Interviewer: The target is the proteasome subunit beta from Enterobacterales: MTTVAWDGKTLASDTQASTGDVVCSRNEQKIYTAPSSGWEVYGDKILAIGCSGDCGAEMELQDLMANGMTYATEFLPTFGFSAIAIIGAGRAYVISKKEGDTRANISLQVEPYAIGSGGLIARTAMRCGKDAREAVQVAIEMDCYSGGNVDSFTIDQPAFIIVRKD

The starting binder is this nanobody: QVQLAESGGGLVQPGGSLRLSCSASGGTDPLTAAGWYRQAPGKQRELVASIYISVGGYTNYADSVKGRFTISRDNVEKRVYLEMNNLKPEDTAVYYCNARFGNKAYWGQGTQVTVSS

Co-folded model of the target and the binder:
């Protein structure tokens, strides 16, 4: 169980791992950054991902992205999951697959979004003005399956310069 | 086109061992992931074990088989194995291989495993 939130600049997650109602770890890694060899989805370079769902799904997703993921890419028919894959500022893919399916749904997301057991809580918090880290903190306080610390990945891109004509 | 064939099933006494093999023919893409699934009569197909080659051979097992079953592979020969030890009557099922070569996954035809006195 997990909370992962994306506010357009920062991808954040909790760090709790649970089995049933028992906490197994408060230091579980849920955000992964691309290796130097790169990750690709639909030809876009992926900077980082955050995953929620069946244990092991994050490893399959990383493997497939390392080989270049497309709409025709087939998963093993094992895991159900959701993931947020960061393209750049204000742009991410939301990737989801049901257990038993071999294909994932991949859609472009240009607004703040969150996934996992605390996802609705985090989305609501961001709608009310919280950033992704704050939204995950709210979810940790309210969702019994989210906890531990807040990990994050923030886009370290130069600010986009907007030329304003007077 | 890749074709998969399972072998190594059969009848075994409780406490016994079997080694299932899944062999690929056709195609040129490397093996990237594989899994063993089983289906008992009247039940849904379930994951038994899986392996993801590109991420250091990460393995995953169903709780019911942890410590008893081992998945492995031979990338050169494009084979996937399931070593089954300390077999129990509840392990009785048809076992299926699903293996991914490149970005495409394929099913085998299944092999029967029966654990009975």
């Amino acid at each position: 169980m997990t909370t992962v939130a994306w506010d357009g600049k920062t991808l954040a997650s909790d760090t709790q791992a649970s089995t049933g109602d028992v906490v197994c770890s408060r230091n579980e890694q849920k955000i992964y950054t691309a290796p130097s060899s790169g990750w690709e989805v639909y030809g876009d370079k992926i900077l980082a991902i955050g995953c929620s769902g069946d244990c092991g799904a994050e490893m399959e997703l990383q493997d497939l992205m390392a080989n270049g993921m497309t709409y025709a890419t087939e998963f093993l028919p094992t895991f159900g999951f959701s993931a947020i894959a960061i393209i750049g500022a204000g742009r991410a893919y939301v990737i989801s697959k049901k257990e038993g399916d071999t294909r994932a749904n991949i859609s472009l997301q240009v607004e703040p979004y969150a996934i996992g057991s605390g996802g609705l809580i985090a989305r609501t918090a961001m709608r009310c003005g919280k950033d992704a880290r704050e939204a995950v903190q709210v979810a940790i306080e309210m969702d019994c399956y989210s906890g531990g610390n807040v990990d994050s990945f923030t886009i370290d891109q130069p600010a986009f310069i907007i030329v304003r004509k007077d | 086109q890749v074709q998969l064939a399972e072998s190594g099933g059969g009848l075994v006494q409780p406490g016994g061992s079997l080694r299932l093999s899944c062999s690929a023919s056709g195609g040129t893409d490397p093996l990237t992931a594989a899994g063993w699934y089983r289906q008992a009569p009247g039940k849904q197909r379930e994951l038994v074990a899986s392996i993801y080659i590109s991420v250091g051979g990460y393995t995953n097992y169903a709780d019911s088989v942890k410590g008893r079953f081992t998945i492995s592979r031979d990338n050169v020969e494009k084979r996937v194995y399931l070593e089954m030890n300390n077999l129990k009557p509840e392990d009785t099922a048809v076992y299926y291989c699903n293996a991914r070569f490149g970005n495409k996954a394929y099913w085998g035809q299944g092999t029967q495993v029966t654990v009975s006195s």

How does it sit?

Designer: The structures are modeled, so every effect on binding is a prediction rather than a measurement. Numbering is sequential along each chain, with no antibody scheme.

The nanobody covers a target helix and a neighboring loop. Its CDR2 lies along the helix near Met59, Glu60 and Asp63, and its Arg100, in CDR3, forms salt bridges to both acids. CDR3 also hydrogen-bonds through its backbone to the loop's Glu74. Farther along that loop, Leu76 meets the binder's Ala33 and Tyr52, while Pro77 and Thr78 rest on the framework.

Interviewer: What happens with the binder changes Thr32 to Ser, Val55 to Leu and Asn103 to His?

Designer: The combination is predicted to boost binding, and it becomes the best design so far. In CDR2, Leu55 reaches the target's Met59 as well as Asp63. In CDR3, His103 keeps the backbone bond to Glu74 and the packing on Thr73, adding a hydrogen bond to Thr73 and contact with Asn67. Ser32 in CDR1 only grazes Asp63, as threonine does. Longer reach may help, though this mutant cannot separate the contributions.

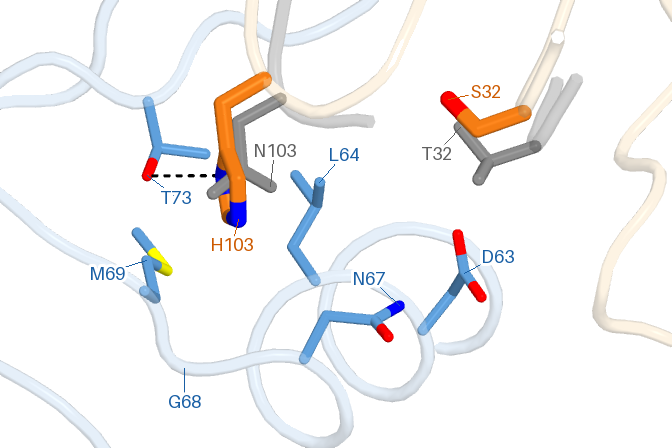
Asn103 to His and Thr32 to Ser near target Asp63, Asn67 and Thr73, with old side chains gray, new ones orange and target residues blue. Only one of the repeated predictions is pictured each time, with dashes for its possible hydrogen bonds; a bond that most other predictions lack is treated as absent in the text.

Interviewer: Building on that, what about Ala33 to Lys, Tyr52 to Arg and Leu55 to Lys?

Designer: Predicted affinity is far lower, and no reliable pose emerges. The original residues cover the target's Leu76, Phe79 and Met59. Although acids lie nearby, charged side chains probably suit those greasy surfaces poorly.

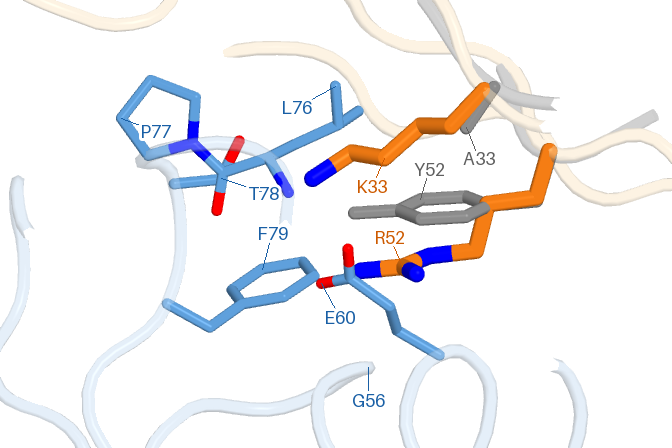
Tyr52 to Arg and Ala33 to Lys, overlaid on the earlier pose near target Glu60, Leu76 and Phe79.

Interviewer: And Leu55 to Ile with His103 to Asn?

Designer: That pair is computed to be highly unfavorable, with no dependable placement on the target. Isoleucine branches closer to the backbone and may fit Met59 and Asp63 less well, while asparagine gives up the ring lying against Asn67 and Thr73.

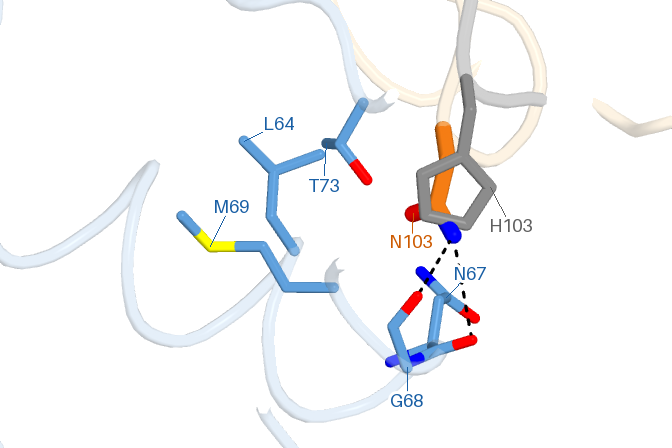
His103 to Asn near target Leu64, Asn67 and Thr73.

Interviewer: How does Arg100 to Asn fare alone?

Designer: It is predicted to diminish binding sharply, leaving the pose uncertain. Arginine pairs with the target's Glu60 and Asp63 and leans on Leu64. Short, neutral asparagine presumably lacks both the reach and the charge for that job.

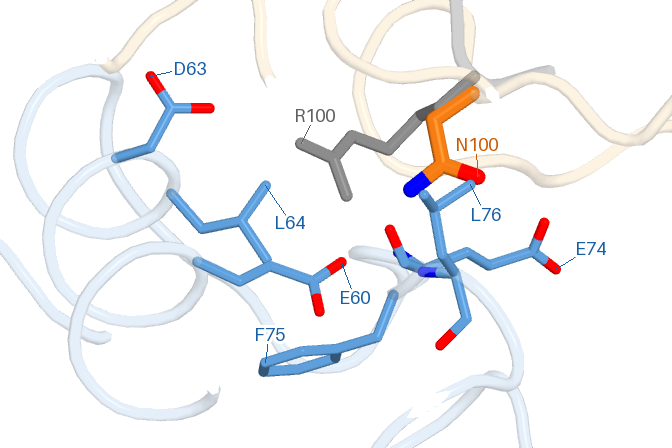
Arg100 to Asn, overlaid on the earlier pose near target Glu60, Asp63 and Leu64.

Interviewer: What about Arg100 to Glu?

Designer: This mutant is expected to be a much weaker binder, again without a settled pose. Glutamate cannot replace the salt bridges and would probably repel the same acids.

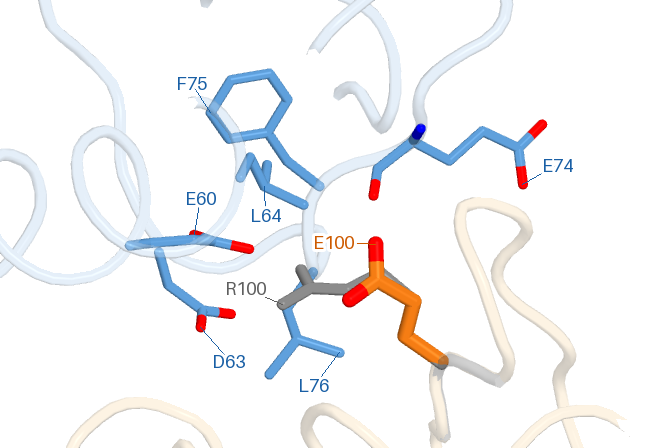
Arg100 to Glu, overlaid on the earlier pose near target Glu60 and Asp63.

Interviewer: Suppose the changes are Ser50 to Glu, Tyr52 to Gly and Arg100 to Ser.

Designer: Together they are predicted to be strongly deleterious, and the binder cannot be placed with confidence. Glycine removes the ring covering the target's Leu76 and Phe79, along with a hydrogen bond to Glu60. Serine removes arginine's charge, and glutamate brings an acid to a spot that skims Leu76. Any of these could contribute.

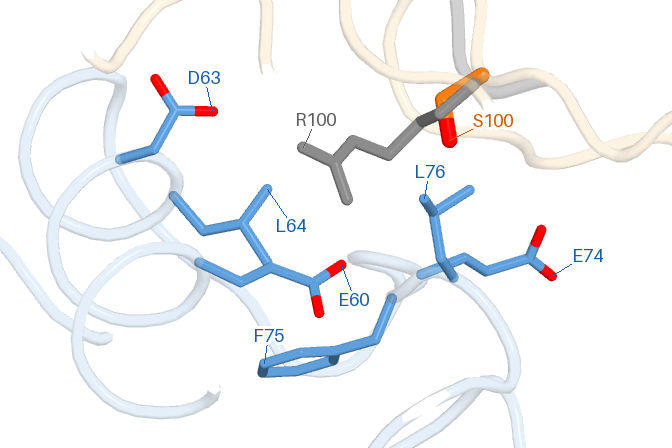
Arg100 to Ser, overlaid on the earlier pose near target Glu60, Asp63 and Leu64.

Interviewer: What does His103 to Asn do by itself?

Designer: Predicted affinity is lower. Asparagine retains the backbone bond to Glu74 and still touches Thr73, but loses the Thr73 hydrogen bond and the Asn67 contact, which likely explains histidine's advantage. The drop is smaller than when Leu55 to Ile accompanies it, suggesting that isoleucine carries its own cost.

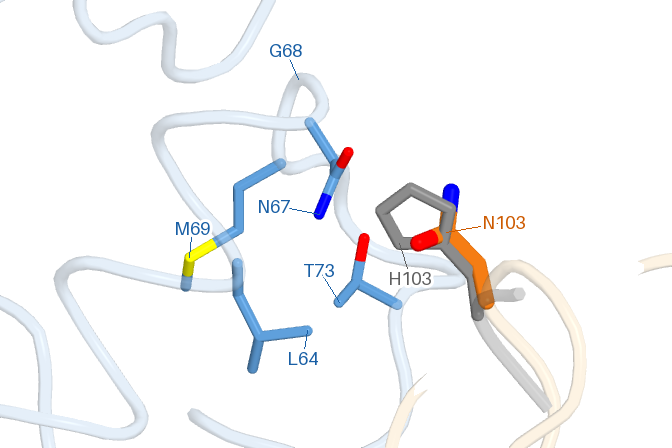
His103 to Asn beside target Asn67, Gly68 and Thr73.

Interviewer: How about Tyr52 to Asn with Asn98 to Trp?

Designer: The pair is predicted to diminish binding greatly, and no convincing pose appears. Asn52 would cover much less of the target's Leu76 and Phe79. At the base of CDR3, tryptophan may be too bulky where Asn98 rests on Pro77.

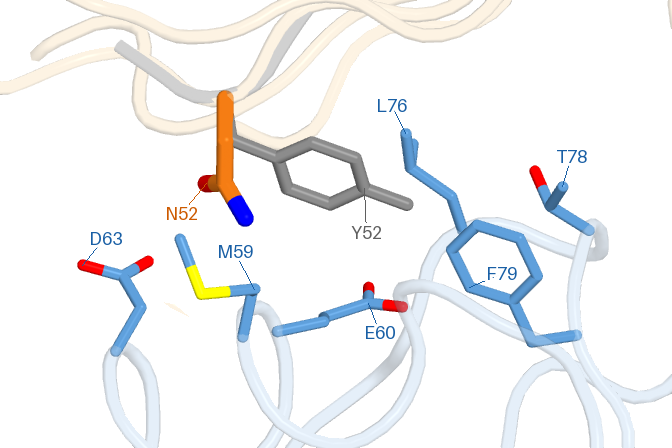
Tyr52 to Asn, overlaid on the earlier pose near target Glu60, Leu76 and Phe79.

Interviewer: And Asp29 to Phe, Pro30 to Ser and His103 to Leu?

Designer: That mutant is computed to be very unfavorable, with its position unresolved. Leucine cannot supply histidine's side-chain hydrogen bond to Thr73. Asp29 and Pro30 make no stable target contact, so any effect from them might come through the shape of CDR1.

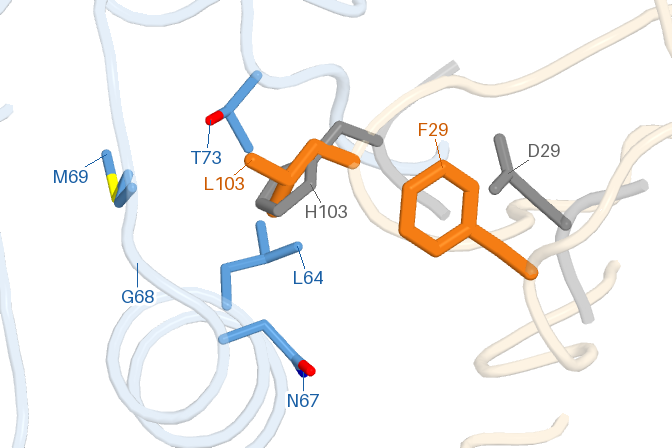
His103 to Leu and Asp29 to Phe, shown with target Leu64, Asn67 and Thr73.

Interviewer: What comes of Ala34 to Asp?

Designer: Predicted affinity falls steeply, and the pose is no longer trustworthy. This CDR1 alanine only brushes the target's Leu76, so lost contact explains little. A charge in a sheltered spot might disturb the interface or the nanobody's own fold.

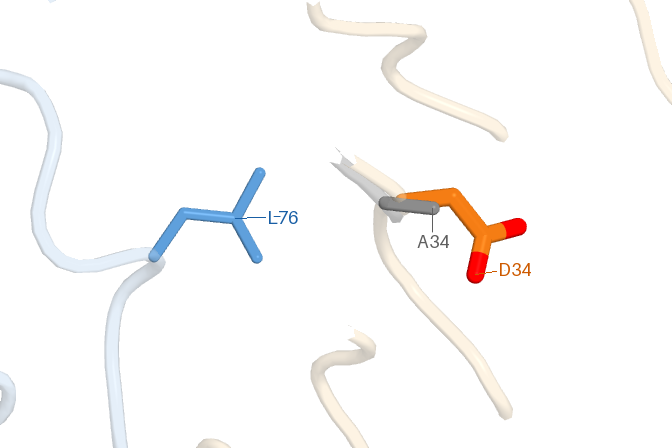
Ala34 to Asp, overlaid on the earlier pose near target Leu76.

Interviewer: What about Ala33 to Thr, Leu55 to Asp and Lys104 to Asn?

Designer: These are predicted to be highly deleterious together, with no clear binding pose. Threonine may crowd the target's Leu76, and Asp55 would trade packing on Met59 for a negative charge beside Asp63. Replacing Lys104 removes a salt bridge to Glu74, though it also removes a like charge near the target's Arg103.

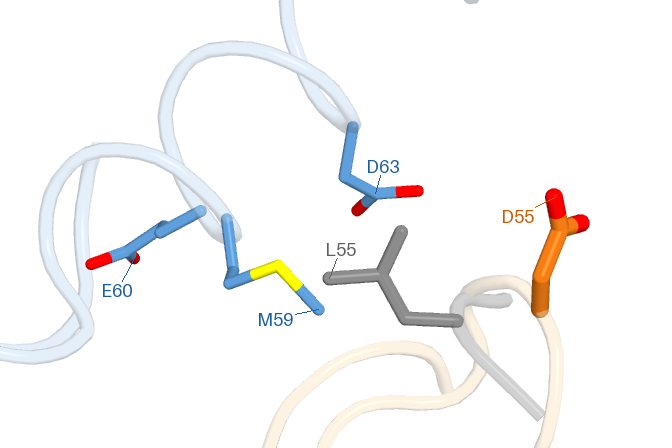
Leu55 to Asp, overlaid on the earlier pose near target Met59, Glu60 and Asp63.

Interviewer: How do Asp29 to Leu and Ala105 to Leu fare?

Designer: This mutant is expected to be a much stronger binder and is now the best design so far. In CDR3, Leu105 keeps alanine's backbone hydrogen bond to the target's Glu74 and adds packing on Glu74 and Thr102. Nearby, Arg100 packs against Glu60 and His103 reaches Leu64, while Asn98 leaves Pro77. Leu29 has no lasting target contact. Filling space at position 105 is the more visible explanation, but neither change is tested alone.

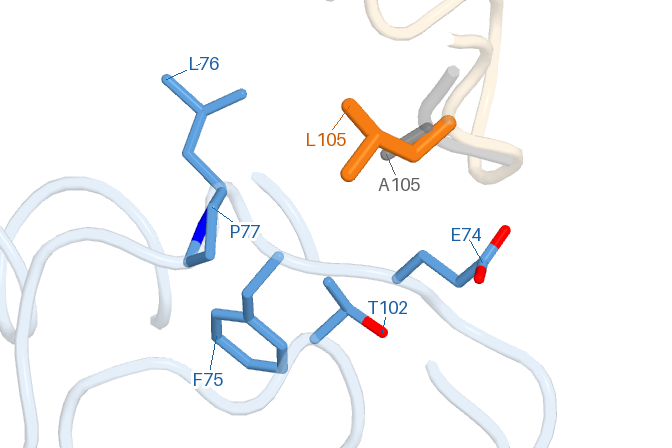
Ala105 to Leu near target Glu74, Leu76 and Thr102.

Interviewer: From there, what about Tyr52 to Lys, Ser54 to Thr and Arg100 to Glu?

Designer: They are predicted to diminish binding severely, and no firm pose remains. Arg100 now pairs with the target's Glu60 and bonds to the Glu74 backbone, and reversing its charge is already computed to be costly alone. Lysine also removes the ring over Leu76 and Phe79. Threonine might preserve Ser54's hydrogen bond to Asp63, but its effect is hidden here.

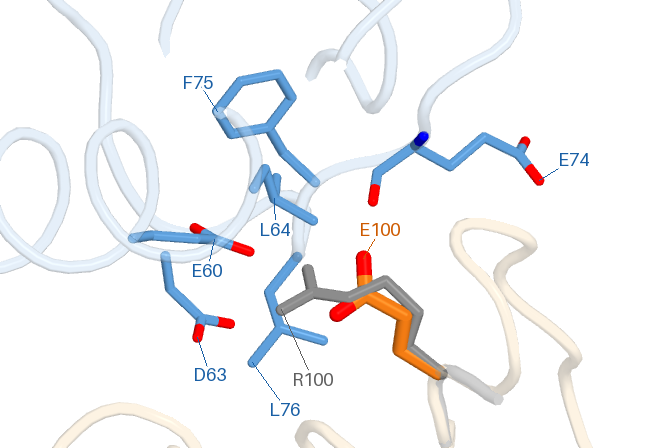
Arg100 to Glu, overlaid on the earlier pose near target Glu60, Leu64 and Glu74.

Interviewer: And Ser54 to Arg, His103 to Val and Leu105 to Gln?

Designer: Predicted affinity is much lower, with no credible placement. Arginine could attract the target's Asp63, but may be too long where serine bonds to it. Valine cannot form histidine's side-chain bond to Thr73, and glutamine makes the surface against Glu74 and Thr102 more polar.

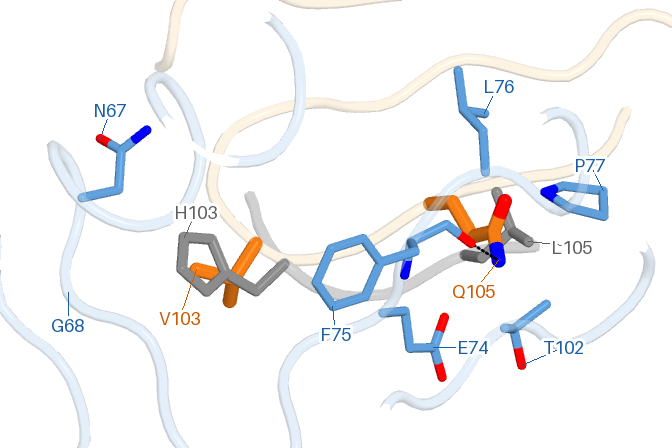
His103 to Val and Leu105 to Gln near target Asn67, Glu74 and Thr102.

Interviewer: What does Tyr52 to Trp do?

Designer: It is predicted to be beneficial and is carried forward as the best design so far. Tryptophan keeps tyrosine's packing on the target's Glu60, Leu76 and Phe79, extends to Thr78 and hydrogen-bonds to Glu60. The binder's Ser50 and Asn60 also engage Thr78, although Trp107 leaves Pro77 and Arg100 packs less against Glu60. A broader ring with a hydrogen-bond donor seems to suit this greasy patch edged by an acid.

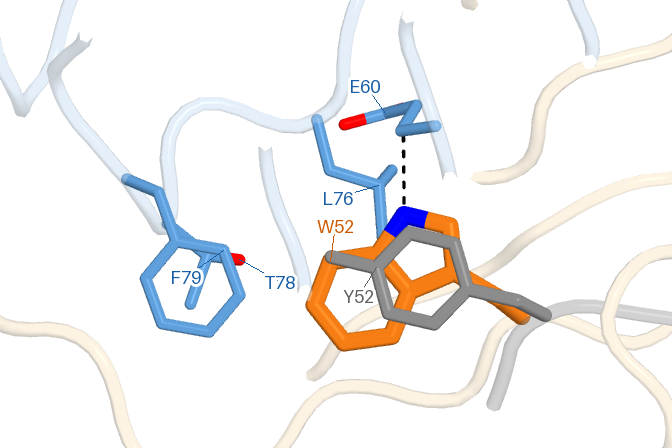
Tyr52 to Trp near target Glu60, Leu76, Thr78 and Phe79.

Interviewer: How about Trp52 to His, Ser54 to His and His103 to Tyr?

Designer: That set is computed to be strongly unfavorable. His52 still touches the target's Glu60 and Leu76, but loses Thr78, Phe79 and the Glu60 hydrogen bond. Tyr103 loses Leu64, Asn67 and the Thr73 hydrogen bond, while His54 maintains the bond to Asp63. The binder's Tyr37 and Trp107 regain loop contacts as Ser50 and Asn60 release Thr78. Being aromatic is apparently not enough, and ring size and donor position probably matter.

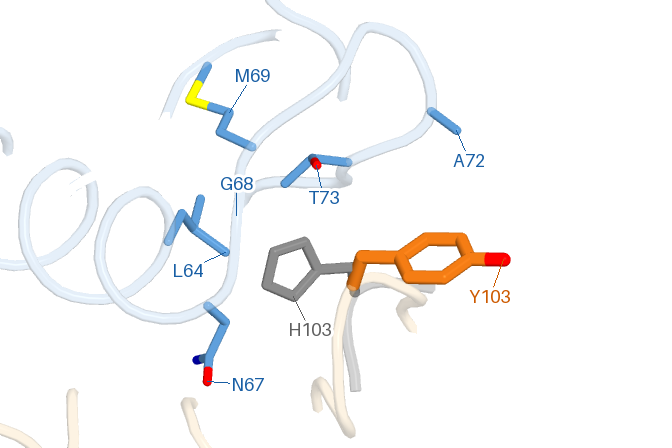
His103 to Tyr near target Leu64, Asn67 and Thr73.

Interviewer: And Trp52 to Tyr with His103 to Asn?

Designer: The mutant is expected to be a weaker binder. Tyrosine gives up the Glu60 hydrogen bond and the Thr78 contact, and the binder's Ser50 and Asn60 also lose Thr78. Asn103 finds a hydrogen bond to the target's Gly68 backbone but loses Leu64, Asn67 and the Thr73 bond. This agrees with the single changes at both positions.

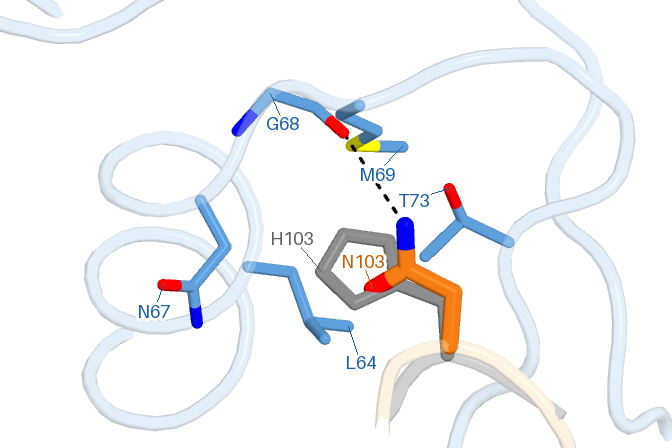
His103 to Asn near target Leu64, Asn67, Gly68 and Thr73.

Interviewer: Which design comes out best overall?

Designer: The one combining Asp29 to Leu, Thr32 to Ser, Tyr52 to Trp, Val55 to Leu, Asn103 to His and Ala105 to Leu. Its predicted affinity is far higher than the starting design's, and its interface is modeled with confidence. Its sequence is: QVQLAESGGGLVQPGGSLRLSCSASGGTLPLSAAGWYRQAPGKQRELVASIWISLGGYTNYADSVKGRFTISRDNVEKRVYLEMNNLKPEDTAVYYCNARFGHKLYWGQGTQVTVSS

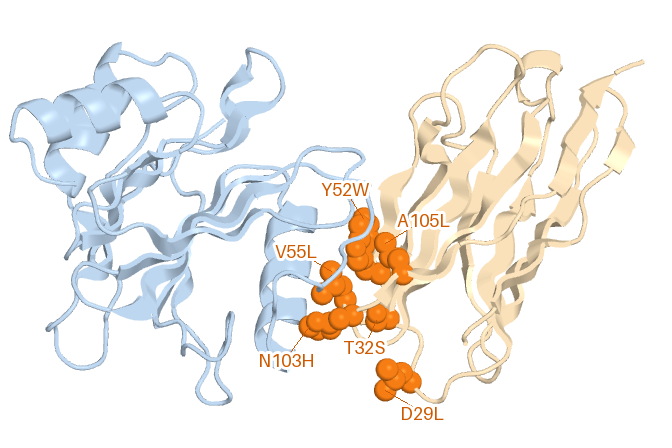
The whole final complex, with the target pale blue, the binder pale orange and side chains that differ from the start as orange spheres.

Interviewer: So what does this target want from a binder?

Designer: The predictions favor arginine at binder position 100, paired with the target's Glu60, and tryptophan at 52, covering Leu76, Thr78 and Phe79 while bonding to Glu60. At 103 they favor histidine, which spans helix and loop and bonds to Thr73, with the CDR3 backbone holding Glu74. Leucines at 55 and 105 appear to suit Met59 and the Glu74 and Thr102 surface, and serine at 54 suits Asp63, though that evidence comes from combined changes.

The predictions argue against removing or reversing the charge at 100, replacing His103 with asparagine, or placing aspartate at 34. Less directly, they discourage shrinking the ring at 52, enlarging the alanine at 33, and putting charges against the target's hydrophobic patches.